User: The target is the hydrogenase maturation factor HypA from Alphaproteobacteria.

Target sequence: MHELSITRNIVAIVAEAAKGRPVDRVTLEVGRLSGVMSTAIAFCFDVVAKGTALEAAQLQIKEIDGRARCHDCGDEFDTPDLYTSCPCGSHRFTRLRGEELKIKTMELREVA

Starting minibinder: NPPEKFKSSQEVRRFLQEYEAILGSGEFTPREEKELIRLLREKGYTPNQAEQLAELYDLYMLVRNAGIEFTESALQMLKKVANAII

Here is the predicted structure of the unmutated complex.
């Protein structure tokens, strides 16, 4: 599963950016076509974040639906999975979204 | 023939425990990861499946070594992930 390695990287990036301040929330964007299971990311986060600036952080995951544009007919169409082709029968299309895997925002706790 | 999907959370747990018995209950090192990938390849998994199952095992060992008990919910998540790999 790639989710453990992905989560380790996310926690490391956020912890480095936090500069020792506790993290209150991390928001991720995860495309439905990314090959990443959001539930697995959430489980890995709970384990990996222990003992880091993210230990008490809330994780929010925004799932992004797949969409593509056909080069043969010119239509945009929904791509609920990686096997979906254009309704016209074409395999010549460009993905517009659905492959995202990124840290959208992080919210730090201000130490008063 | 490709390996069959796991039918229950207990099957995935036994699968992981079998490799824990072979590799030992200590730290999961890069040497042990390479050995696990080799064993999984011998079992009939593709290179990609073996690499991903080894990462699932890494997570399993993290939880085990931390002394954390697997809830039924966590075991169902492990089953879902394992079945998506194979």
């Amino acid at each position: 599963m790639h989710e453990l390695s992905i989560t380790r990287n996310i926690v490391a990036i956020v912890a480095e950016a936090a500069k020792g301040r506790p993290v209150d929330r991390v928001t991720l964007e995860v495309g439905r076509l990314s090959g990443v299971m959001s539930t697995a990311i959430a489980f890995c986060f709970d384990v990996v974040a222990k003992g880091t600036a993210l230990e008490a952080a809330q994780l929010q995951i925004k799932e992004i639906d797949g969409r593509a544009r056909c080069h043969d007919c010119g239509d945009e169409f929904d791509t609920p999975d990686l096997y979906t082709s254009c309704p016209c029968g074409s395999h010549r299309f460009t993905r517009l979204r659905g492959e995202e895997l990124k840290i959208k925002t992080m919210e730090l706790r201000e130490v008063a | 023939n490709p390996p069959e999907k796991f039918k229950s959370s207990q099957e995935v747990r036994r699968f992981l425990q079998e490799y824990e018995a072979i590799l030992g209950s200590g730290e999961f090192t890069p040497r042990e990861e390479k050995e696990l990938i080799r064993l999984l390849r011998e079992k009939g998994y593709t290179p990609n499946q073996a690499e991903q199952l080894a990462e699932l095992y890494d997570l399993y060992m993290l939880v085990r070594n931390a002394g954390i008990e697997f809830t039924e919910s966590a075991l169902q998540m492990l089953k879902k992930v394992a079945n998506a790999i194979i």

Reply: Every structure and binding outcome here is computed, and none is measured.

User: Characterise the effect of the binder substitution Val63Met on binding to the target.

Reply: Val63, in the binder's third helix, touches target Phe43 and Val47. The effect is very favourable: predicted binding improves greatly. Methionine meets the same pair, and its longer, flexible chain probably fills this hydrophobic surface better. Binder Ile68 also reaches target Val47. This variant becomes the running best.

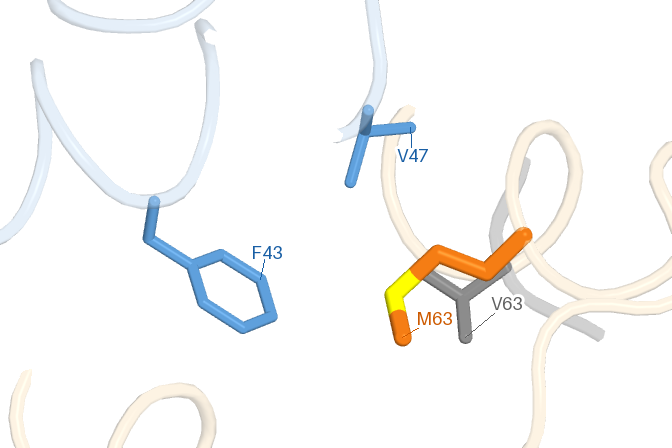
Val63Met, with the old side chain gray, the new one orange, and target Phe43 and Val47 blue. In every panel, a dashed line is a polar contact in that particular model; a bond that most other predictions lack is treated as absent in the text.

User: Does Leu59Ile/Met77Glu strengthen how the binder holds onto the target?

Reply: Leu59, in helix 3, contacts target Met1, Leu4, Phe43, Cys44 and Val47; Met77, in helix 4, contacts target Thr39, Ala40 and Phe43. No, predicted binding gets far weaker, and no reliable complex emerges. Altered branching or a charge against nonpolar surface could be responsible, but the two cannot be separated.

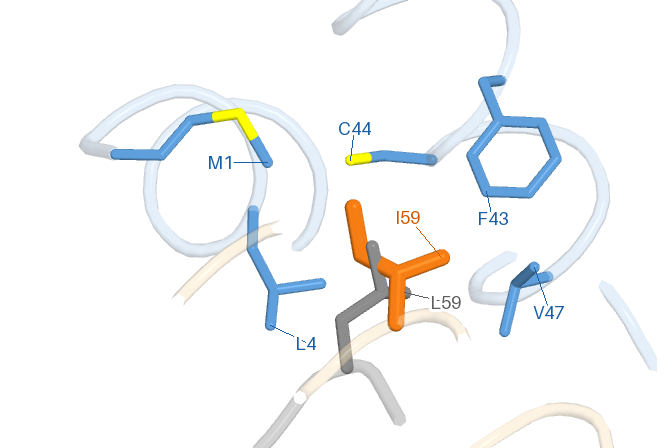
Leu59Ile among target Met1, Leu4, Phe43, Cys44 and Val47.

User: Where does the Ile68Tyr variant land relative to the running best?

Reply: Ile68, in a binder loop, rests against target Val47 and Lys50. The variant is predicted to land on par. Tyrosine keeps both contacts and hydrogen-bonds to the backbone of target Asp46, perhaps merely replacing a bond to water. Isoleucine stays.

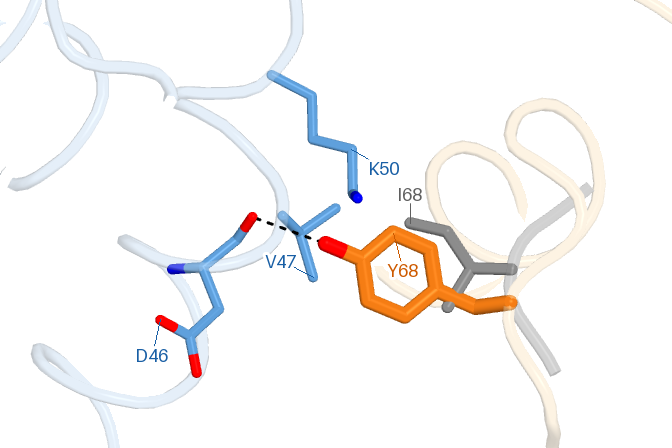
Ile68Tyr beside target Asp46, Val47 and Lys50.

User: Characterise the effect of Asp58Lys/Met77Ile.

Reply: Asp58, in helix 3, touches target Leu4 and forms a salt bridge with target Arg8, while Met77 covers target Thr39, Ala40 and Phe43. Predicted binding suffers badly, leaving the binder's placement uncertain. Lysine may repel the arginine, and isoleucine may lack methionine's reach.

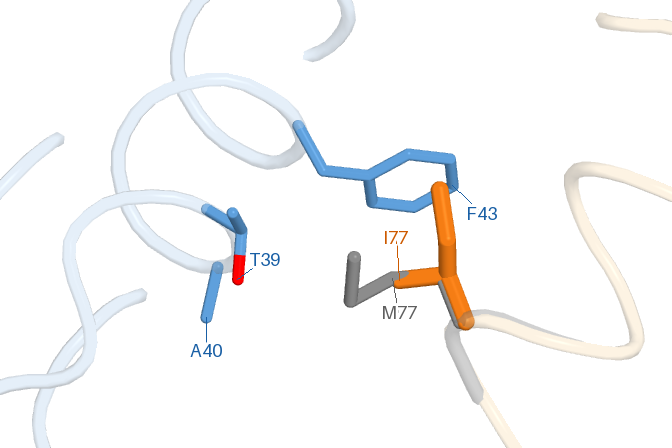
Met77Ile overlaid on the earlier design's pose, with target Thr39, Ala40 and Phe43.

User: Does Leu59Phe strengthen the hold?

Reply: Leu59 nestles among target Met1, Leu4, Phe43, Cys44 and Val47. No, computed binding is far weaker, with no dependable arrangement from which to read contacts. The rigid ring is probably too bulky, suggesting that hydrophobicity alone is not enough here.

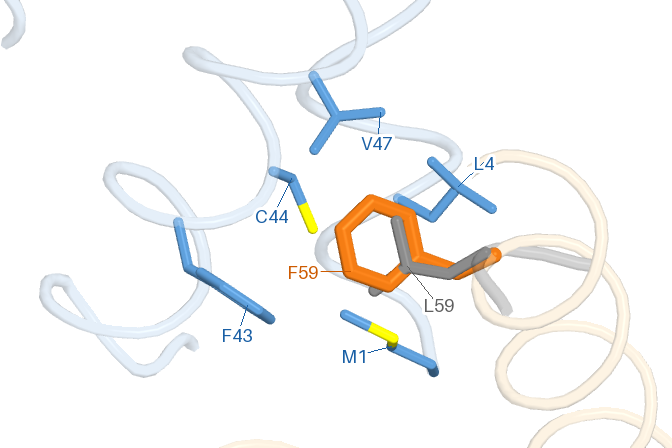
Leu59Phe with target Met1, Leu4, Phe43, Cys44 and Val47.

User: Where does Glu55Met/Asp58Phe land?

Reply: Glu55, in helix 3, touches target Met1 and Leu4 and hydrogen-bonds to target Ser5; Asp58 pairs with target Arg8. The prediction falls far below the running best, and the docking is unresolved. Neither replacement can reproduce a carboxylate's polar interactions, a plausible cause, though their separate costs are unknown.

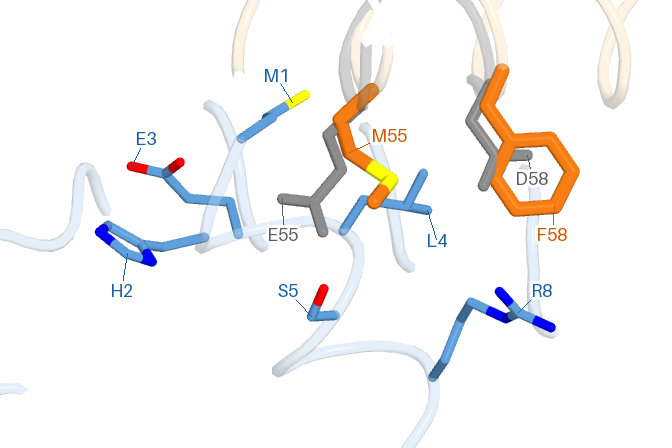
Glu55Met/Asp58Phe facing target Met1 through Ser5 and Arg8.

User: Characterise the effect of Leu59Lys/Ile68Val.

Reply: Leu59 occupies the hydrophobic patch around target Leu4 and Phe43, and Ile68 touches target Val47 and Lys50. The predicted effect is strongly unfavourable, with no trustworthy binding geometry. Burying lysine's charge is the likelier problem, although the valine is not tested alone.

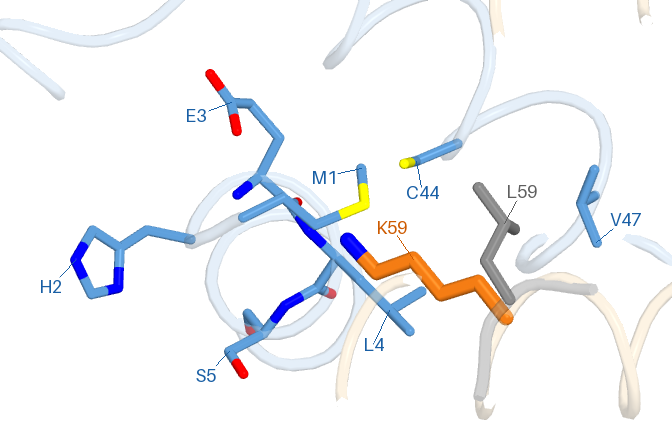
Leu59Lys overlaid on the earlier design's pose, near target Met1, Leu4, Cys44 and Val47.

User: Does Lys80Leu/Val81Met strengthen the hold?

Reply: In helix 4, Lys80 touches target Met37 and Val81 touches target Met1. Yes, it strengthens predicted binding. Leu80 still meets target Met37, while Met81 reaches target Ala40, possibly improving nonpolar packing. Binder Glu55 gains hydrogen bonds to the backbone of target Glu3 and Leu4, though some binder contacts with target Met1 disappear. Both substitutions join the running best.

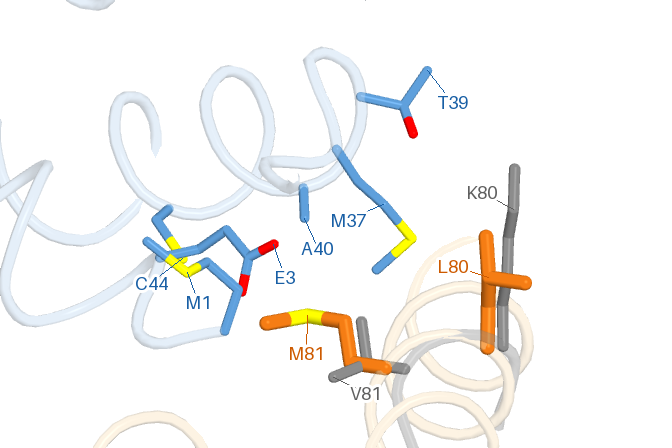
Lys80Leu/Val81Met near target Met1, Met37, Thr39 and Ala40.

User: Where does the reversal Leu80Lys land?

Reply: Leu80 lies against target Met37. The prediction is on par with the running best. Lysine makes the same contact, presumably through its hydrocarbon stem, which points to Val81Met as the source of the preceding gain. Leu80 is retained.

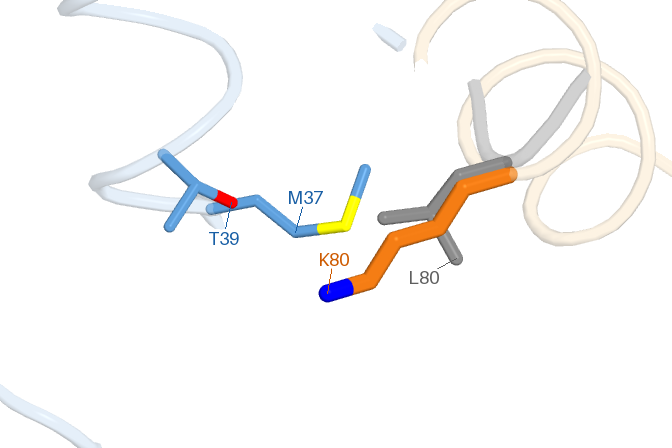
Leu80Lys beside target Met37 and Thr39.

User: Characterise the effect of Ala74Asn.

Reply: Ala74, in helix 4, touches target Phe43. The effect is neutral: modelled binding is essentially unaltered. Asparagine keeps that contact, and binder Ala84 picks up target Met1. There seems to be room for a modest polar group, but alanine stays.

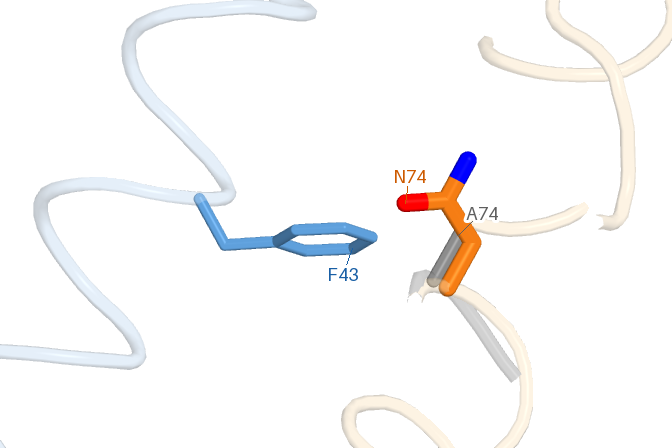
Ala74Asn next to target Phe43.

User: Does Leu59Ala strengthen the hold?

Reply: Leu59 now contacts target Leu4, Phe43, Cys44 and Val47. No, predicted binding gets much weaker. Alanine only grazes target Leu4 and Val47, probably leaving a cavity. Binder Leu78 and Met81 gain contact with target Phe43 without making up the loss.

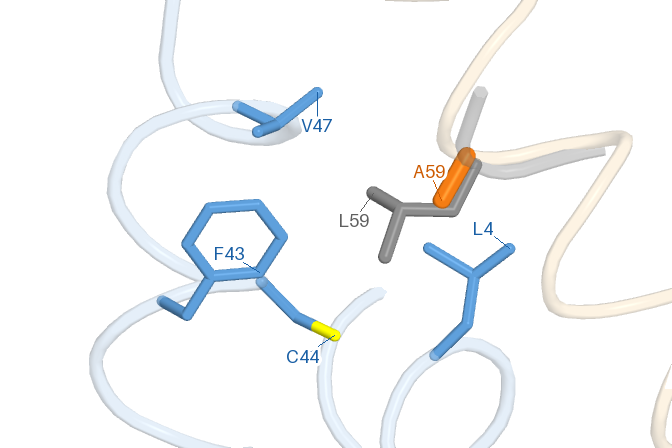
Leu59Ala among target Leu4, Phe43, Cys44 and Val47.

User: Where does Ile68Gln land?

Reply: Ile68 leans on target Val47 and Lys50. The variant is computed to be about level with the running best. Glutamine scarcely reaches either residue, so this loop contact appears to contribute little. Isoleucine remains.

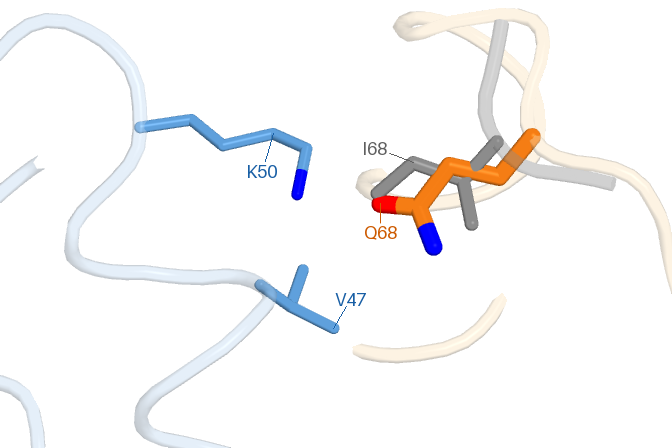
Ile68Gln beside target Val47 and Lys50.

User: Characterise the effect of Leu80Ile.

Reply: Leu80 contacts target Met37. The predicted effect is neutral. Isoleucine preserves the contact, and binder Ala84 meets target Met1. With lysine, leucine and isoleucine faring alike, exact shape seems unimportant here, and the running best is unchanged.

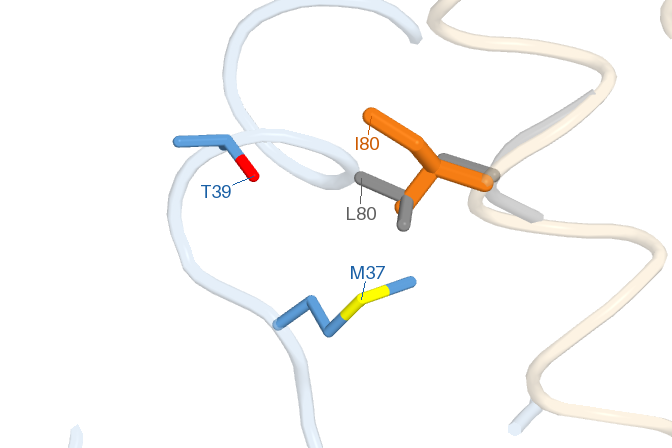
Leu80Ile with target Met37 and Thr39.

User: Does Met77Tyr strengthen the hold?

Reply: Met77 spans target Thr39, Ala40 and Phe43. No, binding is expected to be far weaker. Tyrosine retains only Phe43, and binder Glu55 loses its bond to the backbone of target Glu3. A stiff ring probably cannot follow the target helix as methionine does.

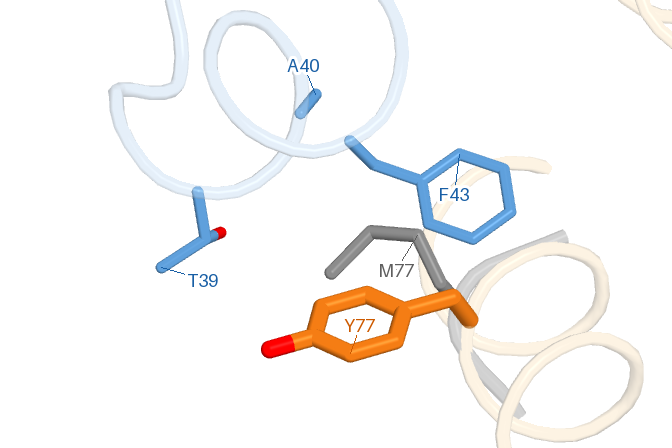
Met77Tyr facing target Thr39, Ala40 and Phe43.

User: Where does Glu51Lys/Gln52Asn land?

Reply: In helix 3, Glu51 has no persistent target contact, while Gln52 hydrogen-bonds to the backbone of target Met1. The prediction lands below the running best. Lys51 is likewise unengaged, and Asn52 both bonds to and rests against target Met1. Binder Glu55 loses its bonds to the backbone of target Glu3 and Leu4, which may explain the decline, though either substitution could be responsible.

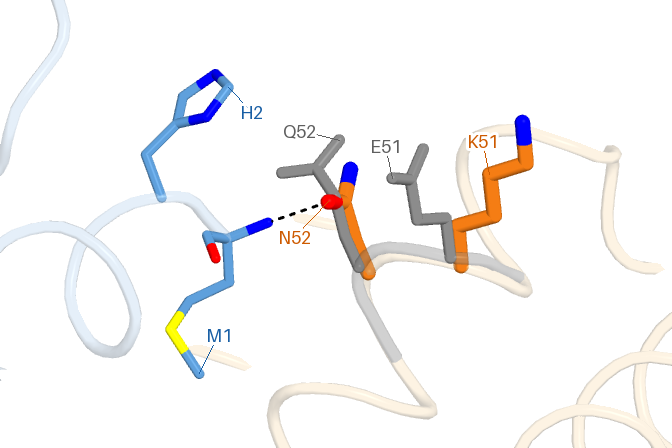
Glu51Lys/Gln52Asn near target Met1 and His2.

User: Characterise the effect of Ala66Lys.

Reply: Ala66, in helix 3, makes no lasting contact with the target. The effect is favourable: predicted binding improves. Lysine hydrogen-bonds to the backbone of target Val47, Val48 and Lys50, and binder Leu62 gains contact with target Val48. The ammonium group probably caps carbonyls left exposed where the target helix ends. Lys66 is carried forward.

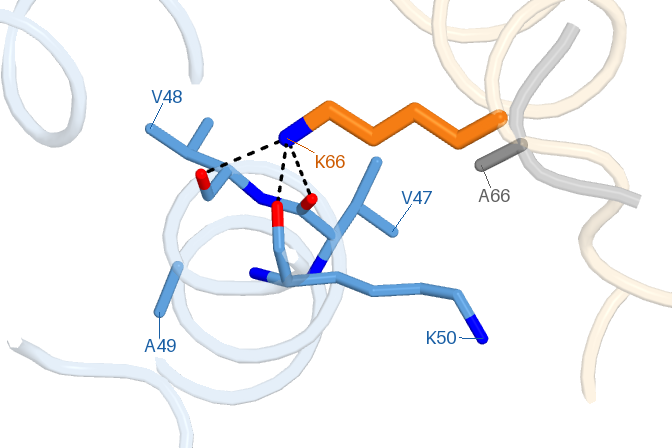
Ala66Lys beside target Val47, Val48, Ala49 and Lys50.

User: Does Met63Tyr/Lys66Ile strengthen the hold?

Reply: Met63 covers target Phe43 and Val47, and Lys66 bonds to the end of that helix. No, modelled binding drops sharply. Tyr63 keeps both partners, but Ile66 only touches target Lys50, and binder Leu59, Leu62 and Ile68 lose contacts with target Val47 or Val48. The missing cap and crowding by tyrosine could each contribute.

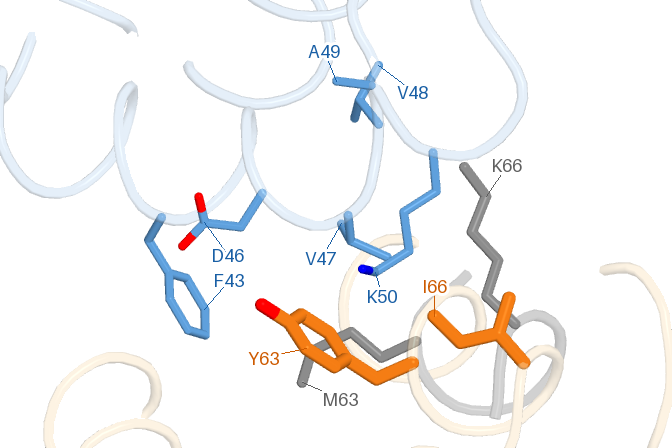
Met63Tyr/Lys66Ile with target Phe43 and Asp46 through Lys50.

User: Where does Leu62Ile land?

Reply: Leu62, in helix 3, touches target Val47 and Val48. The variant is predicted to be on par with the running best. Isoleucine keeps target Val47 and exchanges Val48 for Leu4, apparently an even trade, so leucine stays.

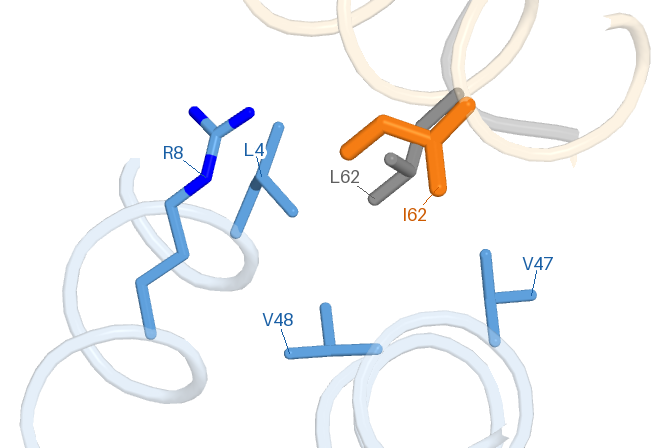
Leu62Ile among target Leu4, Arg8, Val47 and Val48.

User: Which design is best overall, and what does this target want from a binder?

Reply: The best carries Val63Met/Ala66Lys/Lys80Leu/Val81Met. Its interface is confidently modelled, and its predicted binding is far better than the starting design's.

Final sequence: NPPEKFKSSQEVRRFLQEYEAILGSGEFTPREEKELIRLLREKGYTPNQAEQLAELYDLYMLMRNKGIEFTESALQMLKLMANAII

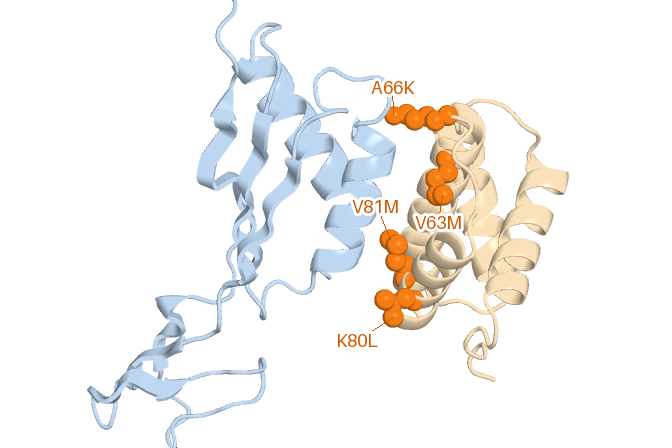
The whole final complex, with the target pale blue, the binder pale orange, and side chains that differ from the start as orange spheres.

The predictions favour aliphatic packing from binder helices 3 and 4 against target Leu4, Ala40, Phe43, Cys44 and Val47. That means leucine at binder position 59 and long, flexible methionines at 63, 77 and 81.

Around this core they favour polar anchors: binder Lys66 at the end of the target helix, Gln52 and Glu55 at the target's N-terminus, and Asp58 opposite target Arg8. Support for those last three binder residues comes only from their contacts and from paired substitutions. Binder positions 62, 68, 74 and 80 tolerate the alternatives tried.

The predictions argue against shrinking binder Leu59 or placing aromatic rings at 59 or 77. Less directly, they also disfavour charges in the core and hydrophobic replacements for the polar anchors.